The target is signal peptidase I from [Leptolyngbya] sp. PCC 7376.

Target sequence: MVQISGDSMYPTYRDGTRVLVNLDAYLQKTPESKDVVLALHPFKIGVYIIKRVSHVTDDGRYFVVGDNSFSSSDSRGFGPLRLEKILGRVIETRSHE

Starting antibody Fv, numbered sequentially along each chain: VH: EVQLVESGGGLIQPGGSLRLSCVVSGFTISDNYMSWIRQAPGKGLEWVSVILDNGHTYYADSVKGRFTISRDSSQNTLYLQMNSLRAEDTAVYYCARFGGAFDAWGQGTLVTVSS VL: DIQMTQSPSPLSASVGDRVTITCQASQDIHPFLNWYQQKPGKAPKLLIHDASNLQAGVPSRFSGSGSGTDFTFTISSLQPEDIATYYCQQGYGPPWTFGGGTKVEIK

Predicted structure:
Amino acid sequence: MVQISGDSMYPTYRDGTRVLVNLDAYLQKTPESKDVVLALHPFKIGVYIIKRVSHVTDDGRYFVVGDNSFSSSDSRGFGPLRLEKILGRVIETRSHE
Amino acid sequence: EVQLVESGGGLIQPGGSLRLSCVVSGFTISDNYMSWIRQAPGKGLEWVSVILDNGHTYYADSVKGRFTISRDSSQNTLYLQMNSLRAEDTAVYYCARFGGAFDAWGQGTLVTVSS
Amino acid sequence: DIQMTQSPSPLSASVGDRVTITCQASQDIHPFLNWYQQKPGKAPKLLIHDASNLQAGVPSRFSGSGSGTDFTFTISSLQPEDIATYYCQQGYGPPWTFGGGTKVEIK
């Protein structure tokens, strides 16, 4: 169970939304376009991020973006992520009503 | 309300230095990608520099080694130190936030480099 | 660097006309292209992000489309207040680059 902090996935996930992450999603297959992933921030040690995979780059890395067009720190600034930074796939939310 | 207010522009001779400031309200600059964008009189827009939320900086080739972007998070203020100024640096300089697009802009400050 | 080629420039049209501006990127930028409006003496204003998504408060006569290298910005029925210069900008990654601009005038 992971809780969303911030607005980068608005309106898909609001600040404070709790989500389930399948940590085994990528043991046998790689992330695909449109998957929502839990990942490690490439430059902030110990910081987790939740973003959507836009595409796979020609060199096999994963370009991730937030769903919020007004507030996302993502691959458009820090570049695409290596697979090792992608920890799992978001699969479910727990609604607060 | 989001506001970005630039200051520090003026007339300077070639080789001189200026420091631009951008005071921000309505959001925290250290949580965002903050950028300078310039526009020479009668010309198009040119990106100059960015500081990422992690503090990493990037520069356009035309200004590398001469310009330094920085911030003071306690004052919510972005800076551009401009050294070794040239006539081609003459422009209106805008402070802007990037979050996938430049969605918030200041009104700009004019820098004129002329003998 | 990703070069952005914008056309036409300038453009004259009548009130009520459909106006189309195109933008071509020198490499694949997926949908990460933004459109801005700038009126004289003012800062640019973001109209459309990520090729086709209108900003809040932007009139529905403005639209955008495209992905990859070829992008289109359309004003379905030109209004007098739409006199401005329009810029495309690749938002894929730094160094962020802009098209040369299209000045739209009423003839």
């Amino acid at each position: 169970m992971v809780q969303i902090s911030g607005d980068s996935m608005y309106p898909t996930y609001r600040d404070g939304t709790r989500v389930l992450v399948n940590l085994d999603a990528y043991l046998q297959k790689t992330p695909e376009s449109k998957d929502v992933v839990l990942a490690l921030h490439p430059f902030k040690i110990g910081v987790y991020i939740i973003k959507r995979v836009s595409h796979v780059t020609d060199d096999g890395r994963y370009f991730v973006v937030g769903d919020n067009s007004f507030s996302s720190s993502d691959s458009r600034g820090f570049g695409p992520l290596r697979l090792e930074k992608i920890l799992g796939r978001v699969i479910e939310t727990r609604s607060h009503e | 309300e989001v506001q970005l207010v630039e200051s520090g522009g003026g007339l300077i001779q070639p080789g001189g230095s200026l420091r631009l400031s951008c005071v921000v309200s309505g959001f925290t600059i250290s949580d965002n990608y903050m950028s300078w964008i310039r526009q020479a009189p009668g010309k198009g827009l040119e990106w100059v520099s960015v500081i990422l939320d992690n503090g990493h900086t990037y520069y356009a080739d035309s200004v590398k080694g001469r310009f330094t972007i920085s911030r003071d998070s306690s004052q919510n203020t972005l800076y551009l130190q401009m050294n070794s100024l040239r006539a081609e640096d003459t422009a209106v300089y805008y402070c802007a936030r990037f979050g996938g697009a430049f969605d918030a802009w200041g009104q700009g400050t004019l820098v004129t480099v002329s003998s | 660097d990703i070069q952005m080629t914008q056309s036409p420039s300038p453009l004259s049209a009548s009130v009520g006309d459909r106006v189309t501006i195109t933008c071509q990127a020198s490499q694949d930028i997926h949908p990460f292209l933004n459109w801005y409006q700038q009126k004289p003496g003012k800062a640019p204003k973001l109209l459309i992000h990520d090729a086709s998504n209108l900003q809040a408060g932007v009139p529905s006569r403005f639209s955008g489309s495209g992905s990859g290298t070829d992008f289109t910005f359309t004003i379905s029925s030109l209004q007098p207040e739409d006199i401005a210069t329009y810029y495309c900008q690749q938002g894929y990654g730094p160094p962020w680059t802009f098209g040369g601009g299209t000045k739209v005038e009423i003839k």

All structures and binding effects described here come from a model, and none is an experimental result.

## Variant 1

The starting design has no reliably modelled pose, so its contacts are unknown. What happens on changing light Phe32 to Glu and light Pro94 to Trp?

Prediction: Binding is less likely, by the model. The pose remains uncertain, leaving no contacts to explain why.

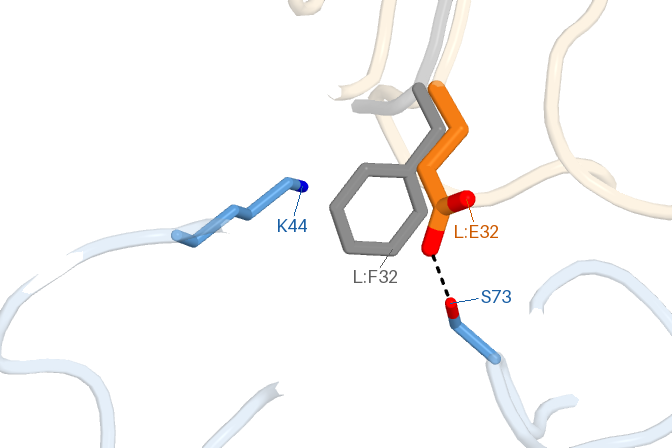
Light Phe32 to Glu, superimposed near target Lys44 and Ser73, with old side chains gray, new ones orange and target residues blue. Throughout, dashed lines are the polar contacts of just the one model drawn; the text counts only contacts that most of the models share.

## Variant 2

Heavy Asn54, in CDR-H2, also has no known contacts. How does the starting design respond to heavy Asn54 to Gly?

Prediction: Predicted affinity is higher, and this becomes the best design so far. A defined pose emerges, though the glycine only grazes target Lys44. Its flexibility may help the loop settle against the target.

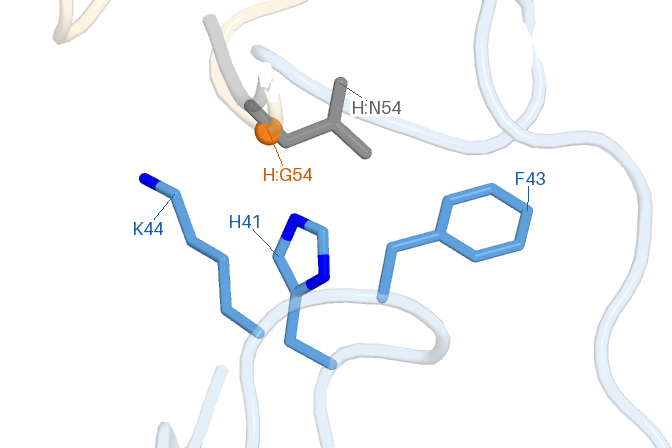
Heavy Asn54 to Gly, with target His41, Phe43 and Lys44.

## Variant 3

Heavy Asp103 in CDR-H3 rests against target Phe70. Light Tyr92 in CDR-L3 hydrogen-bonds to target His55 and packs against it and Phe63. What follows from heavy Asp103 to Tyr with light Tyr92 to Lys?

Prediction: Predicted affinity is much lower, and the pose becomes uncertain. Losing the tyrosine's ring may be responsible, but either substitution could contribute.

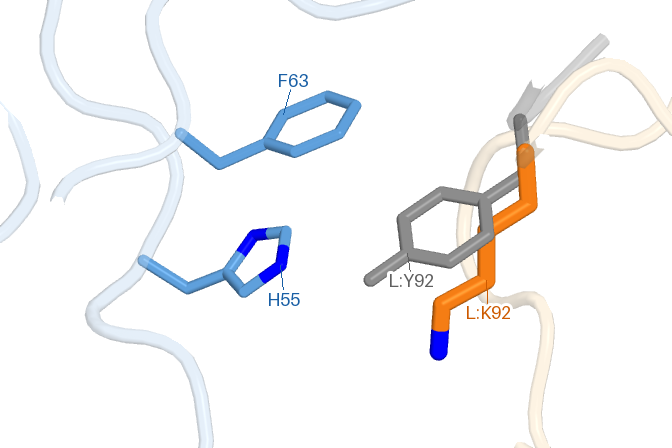
Light Tyr92 to Lys, superimposed beside target His55 and Phe63.

## Variant 4

Heavy Gly100 in CDR-H3 brushes target Ser72 and Arg76, while light Pro94 in CDR-L3 brushes target Arg76 and Gly77. What about heavy Gly100 to Asp with light Pro94 to Leu?

Prediction: The variant is far less likely to bind, by the model, and has no dependable pose. Despite the nearby arginine, there may be too little room for a side chain at heavy 100.

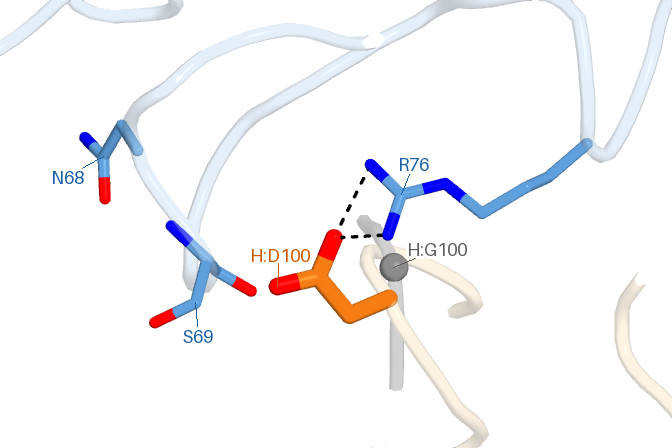
Heavy Gly100 to Asp, with target Asn68, Ser69 and Arg76.

## Variant 5

Light Asp50 in CDR-L2 forms a salt bridge with target Arg76, and light Tyr92 engages target His55 and Phe63. How does light Asp50 to His with light Tyr92 to Lys fare?

Prediction: The model gives much lower affinity and no clear pose. Removing both a charge pair and an aromatic contact probably explains this, though their shares are unknown.

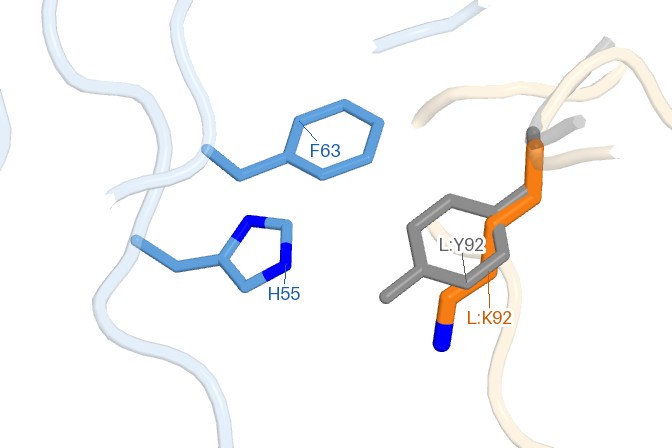
Light Tyr92 to Lys, overlaid next to target His55 and Phe63.

## Variant 6

Heavy Leu52 in CDR-H2 packs against target Gly77 and Phe78. Light Phe32 in CDR-L1 lies against target Ser54, Phe63, Val65 and Arg76. What is the effect of heavy Leu52 to Trp with light Phe32 to Tyr?

Prediction: Modelled affinity is far lower, with no settled pose. Tryptophan may be too bulky, or the added hydroxyl may suit a largely nonpolar patch poorly.

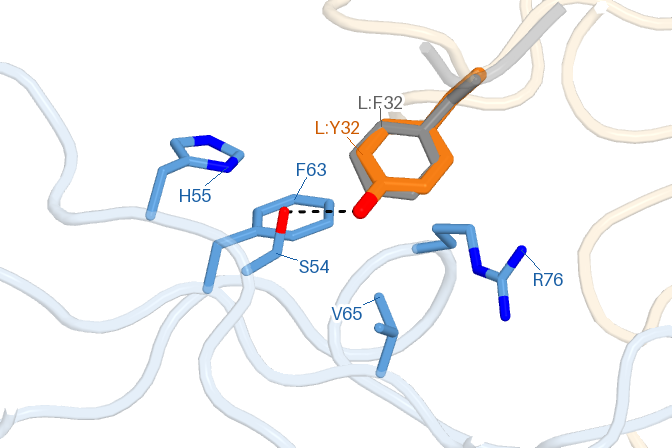
Light Phe32 to Tyr, with target Ser54, His55, Phe63, Val65 and Arg76.

## Variant 7

Heavy Asp53 in CDR-H2 lies against target Lys44, forms a salt bridge with it and hydrogen-bonds to target Ser73. What does heavy Asp53 to Tyr do?

Prediction: This substitution alone makes binding much less likely in the model, and the pose is unresolved. A large neutral ring presumably cannot replace a compact carboxylate beside the lysine.

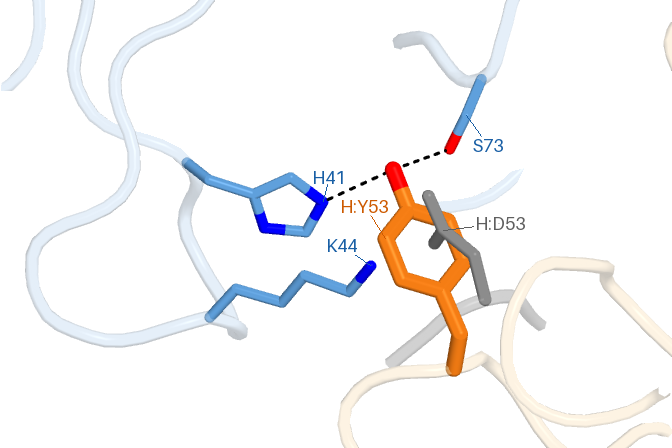
Heavy Asp53 to Tyr, with target His41, Lys44 and Ser73.

## Variant 8

Heavy Tyr33 in CDR-H1 packs against target Ser73 and Gly77 and hydrogen-bonds to the target Asp74 backbone. Heavy Gly99 in CDR-H3 skims target Asn68 through Ser72, plus Arg76. What comes of heavy Tyr33 to Ala with heavy Gly99 to Pro?

Prediction: Predicted affinity is much lower, and no reliable pose remains. Alanine offers no side-chain hydrogen bond, and proline may distort a loop lying close to the target.

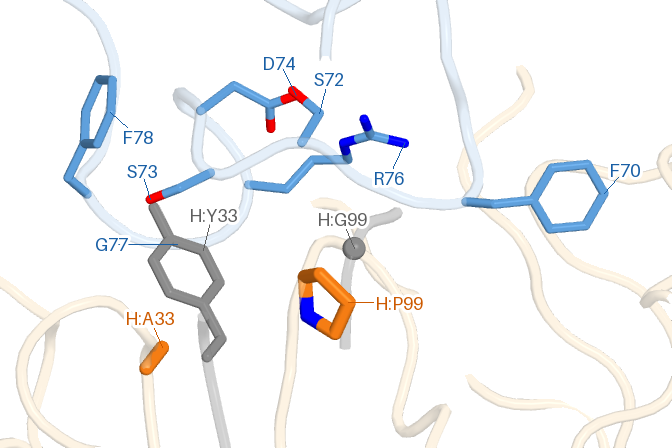
Heavy Tyr33 to Ala and Gly99 to Pro, with target Phe70, Ser72, Ser73, Asp74, Arg76, Gly77 and Phe78.

## Variant 9

Heavy Ser30 in CDR-H1 makes slight contact with target Lys44, and heavy Gly99 runs along the target loop around Ser71. What if the changes are heavy Ser30 to Asn and heavy Gly99 to Asp?

Prediction: By the model, binding is far less likely and the pose is uncertain. Both replacements of heavy Gly99 fare badly, suggesting tight space, although neither is tested alone.

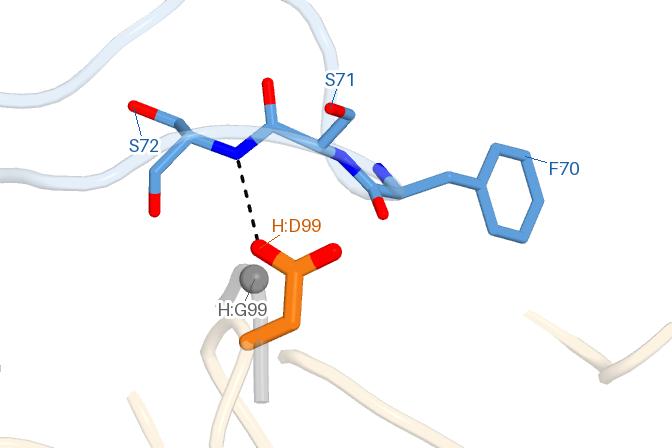
Heavy Gly99 to Asp, with target Phe70, Ser71 and Ser72.

## Variant 10

Light Tyr92 sits against target His55 and Phe63, and light Pro94 grazes target Arg76 and Gly77. How does light Tyr92 to Arg with light Pro94 to Leu compare?

Prediction: Computed affinity is much lower, without a trustworthy pose. Arginine may fit the aromatic patch as poorly as lysine seems to, though the leucine could share the blame.

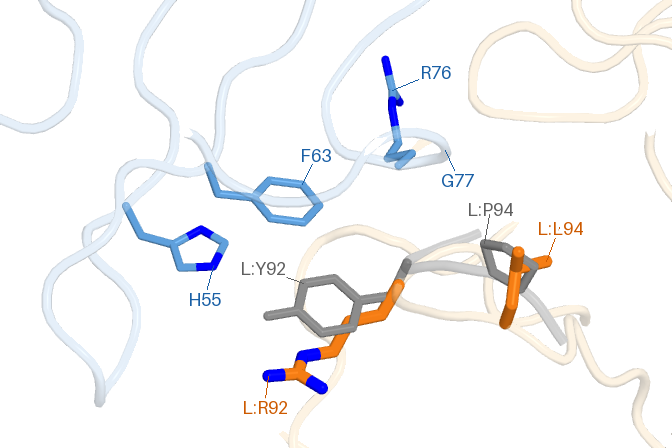
Light Tyr92 to Arg and Pro94 to Leu, superimposed near target His55, Phe63, Arg76 and Gly77.

## Variant 11

Heavy Tyr33 contacts target Ser73, Asp74 and Gly77, while light Pro94 just reaches target Arg76 and Gly77. What results from heavy Tyr33 to Asp with light Pro94 to Arg?

Prediction: Predicted affinity is much higher, making this the best design so far. Heavy Asp33 hydrogen-bonds to and packs against target Ser73, which heavy Asp53 now packs against too. Light Arg94 hydrogen-bonds to the target Gly77 backbone. These polar contacts plausibly outweigh those the tyrosine made, but neither substitution can be credited alone.

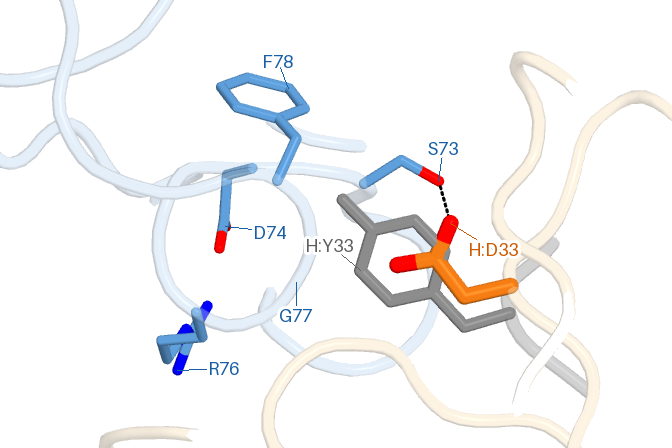
Heavy Tyr33 to Asp, with target Ser73, Asp74, Arg76, Gly77 and Phe78.

## Variant 12

Light Phe32 now packs against target Phe63, Val65 and Arg76, and light Tyr92 still engages target His55 and Phe63. What happens with light Phe32 to Gln and light Tyr92 to Ile?

Prediction: The model puts affinity far lower. Each new residue touches only target Phe63. Light His30 loses its hydrogen bond to target His55, and heavy Asp53 its packing against target Ser73. The two rings probably covered this surface more fully.

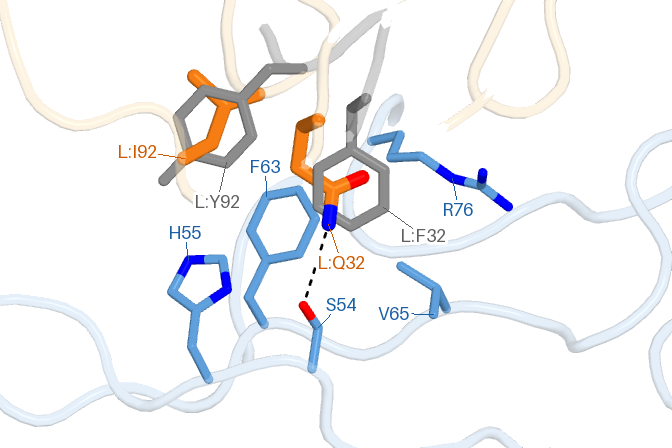
Light Phe32 to Gln and Tyr92 to Ile, with target Ser54, His55, Phe63, Val65 and Arg76.

## Variant 13

In CDR-L3, light Gly93 brushes target Arg76, and light Trp96 brushes target Arg76 and Gly77. What about light Gly93 to Val with light Trp96 to Tyr?

Prediction: Binding is more likely, by the model, and this is now the best design so far. Light Tyr96 hydrogen-bonds to the target Arg76 backbone, and light Phe32 regains contact with target Ser54. Light Val93 makes no lasting contact. The new hydrogen bond may help, though valine could also shape the loop.

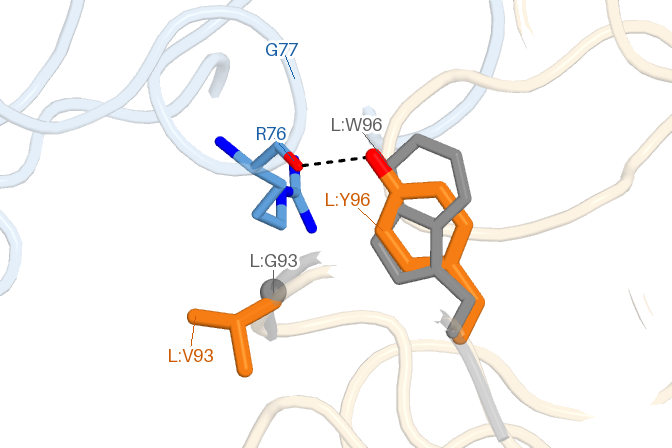
Light Trp96 to Tyr and Gly93 to Val, with target Arg76 and Gly77.

## Variant 14

Heavy Gly100 lightly contacts target Ser72 and Arg76, and light Tyr96 hydrogen-bonds to the target Arg76 backbone. What follows from heavy Gly100 to Gln with light Tyr96 to Arg?

Prediction: Predicted affinity is much lower. Light Arg96 keeps the hydrogen bond, while heavy Gln100 bonds to the target Asn68 backbone and packs against target Ser69 and Arg76. However, heavy Asp33 and Asp53 stop packing against target Ser73, and light Phe32 leaves target Ser54. Added bulk may shift the interface, or the arginine may repel target Arg76.

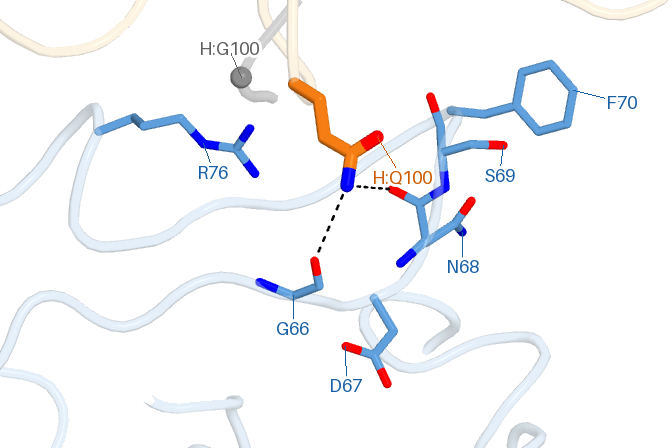
Heavy Gly100 to Gln, with target Gly66 through Phe70 and Arg76.

## Variant 15

Heavy Asp53 hydrogen-bonds to and packs against target His41 and Ser73, and pairs with target Lys44. What does heavy Asp53 to Lys do?

Prediction: Modelled affinity is lower. Only the packing against target Ser73 survives. As with tyrosine here, losing the carboxylate is the likely cause.

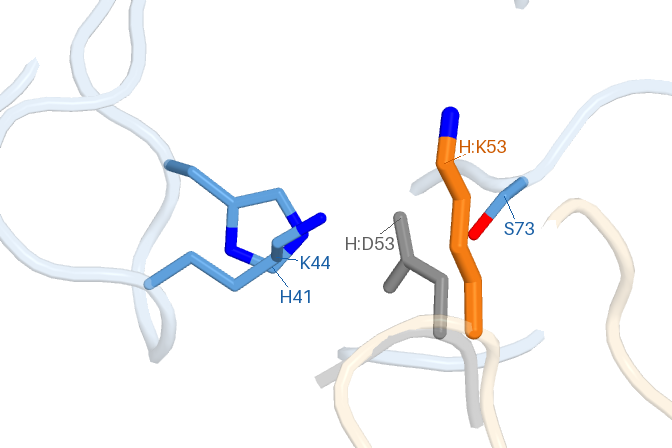
Heavy Asp53 to Lys, with target His41, Lys44 and Ser73.

## What the predictions favor

The best design overall is variant 13, with a confidently modelled interface and much higher predicted affinity than the start. It carries heavy Tyr33 to Asp and Asn54 to Gly, plus light Gly93 to Val, Pro94 to Arg and Trp96 to Tyr.

Final sequence: VH: EVQLVESGGGLIQPGGSLRLSCVVSGFTISDNDMSWIRQAPGKGLEWVSVILDGGHTYYADSVKGRFTISRDSSQNTLYLQMNSLRAEDTAVYYCARFGGAFDAWGQGTLVTVSS VL: DIQMTQSPSPLSASVGDRVTITCQASQDIHPFLNWYQQKPGKAPKLLIHDASNLQAGVPSRFSGSGSGTDFTFTISSLQPEDIATYYCQQGYVRPYTFGGGTKVEIK

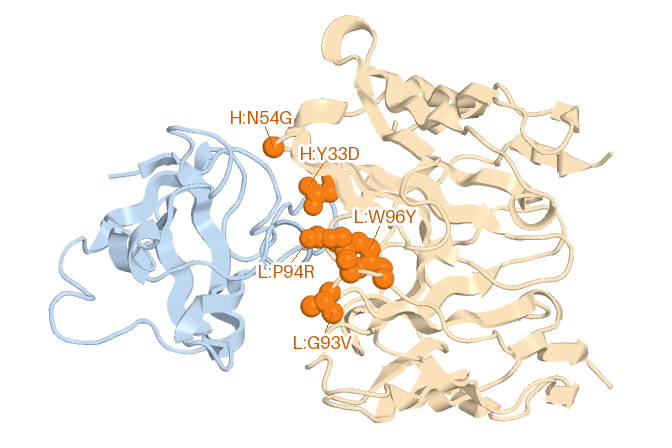
The final complex, with the target pale blue, the binder pale orange and side chains that differ from the start as orange spheres.

The predictions favor aspartates at heavy 53, facing target His41, Lys44 and Ser73, at heavy 33, facing target Ser73, and at light 50, facing target Arg76. They favor aromatic light Phe32 and Tyr92 over target His55, Phe63 and Val65, and hydrogen-bond donors at light 94 and 96 for the backbone of target Gly77 and Arg76. Heavy Leu52 supplies nonpolar packing against target Gly77 and Phe78, and glycine suits heavy 54.

The model argues against removing the carboxylate at heavy 53. Less directly, because these substitutions come in pairs, it disfavors replacing heavy Gly99 or Gly100, enlarging heavy Leu52, or giving up light Phe32, Asp50 or Tyr92.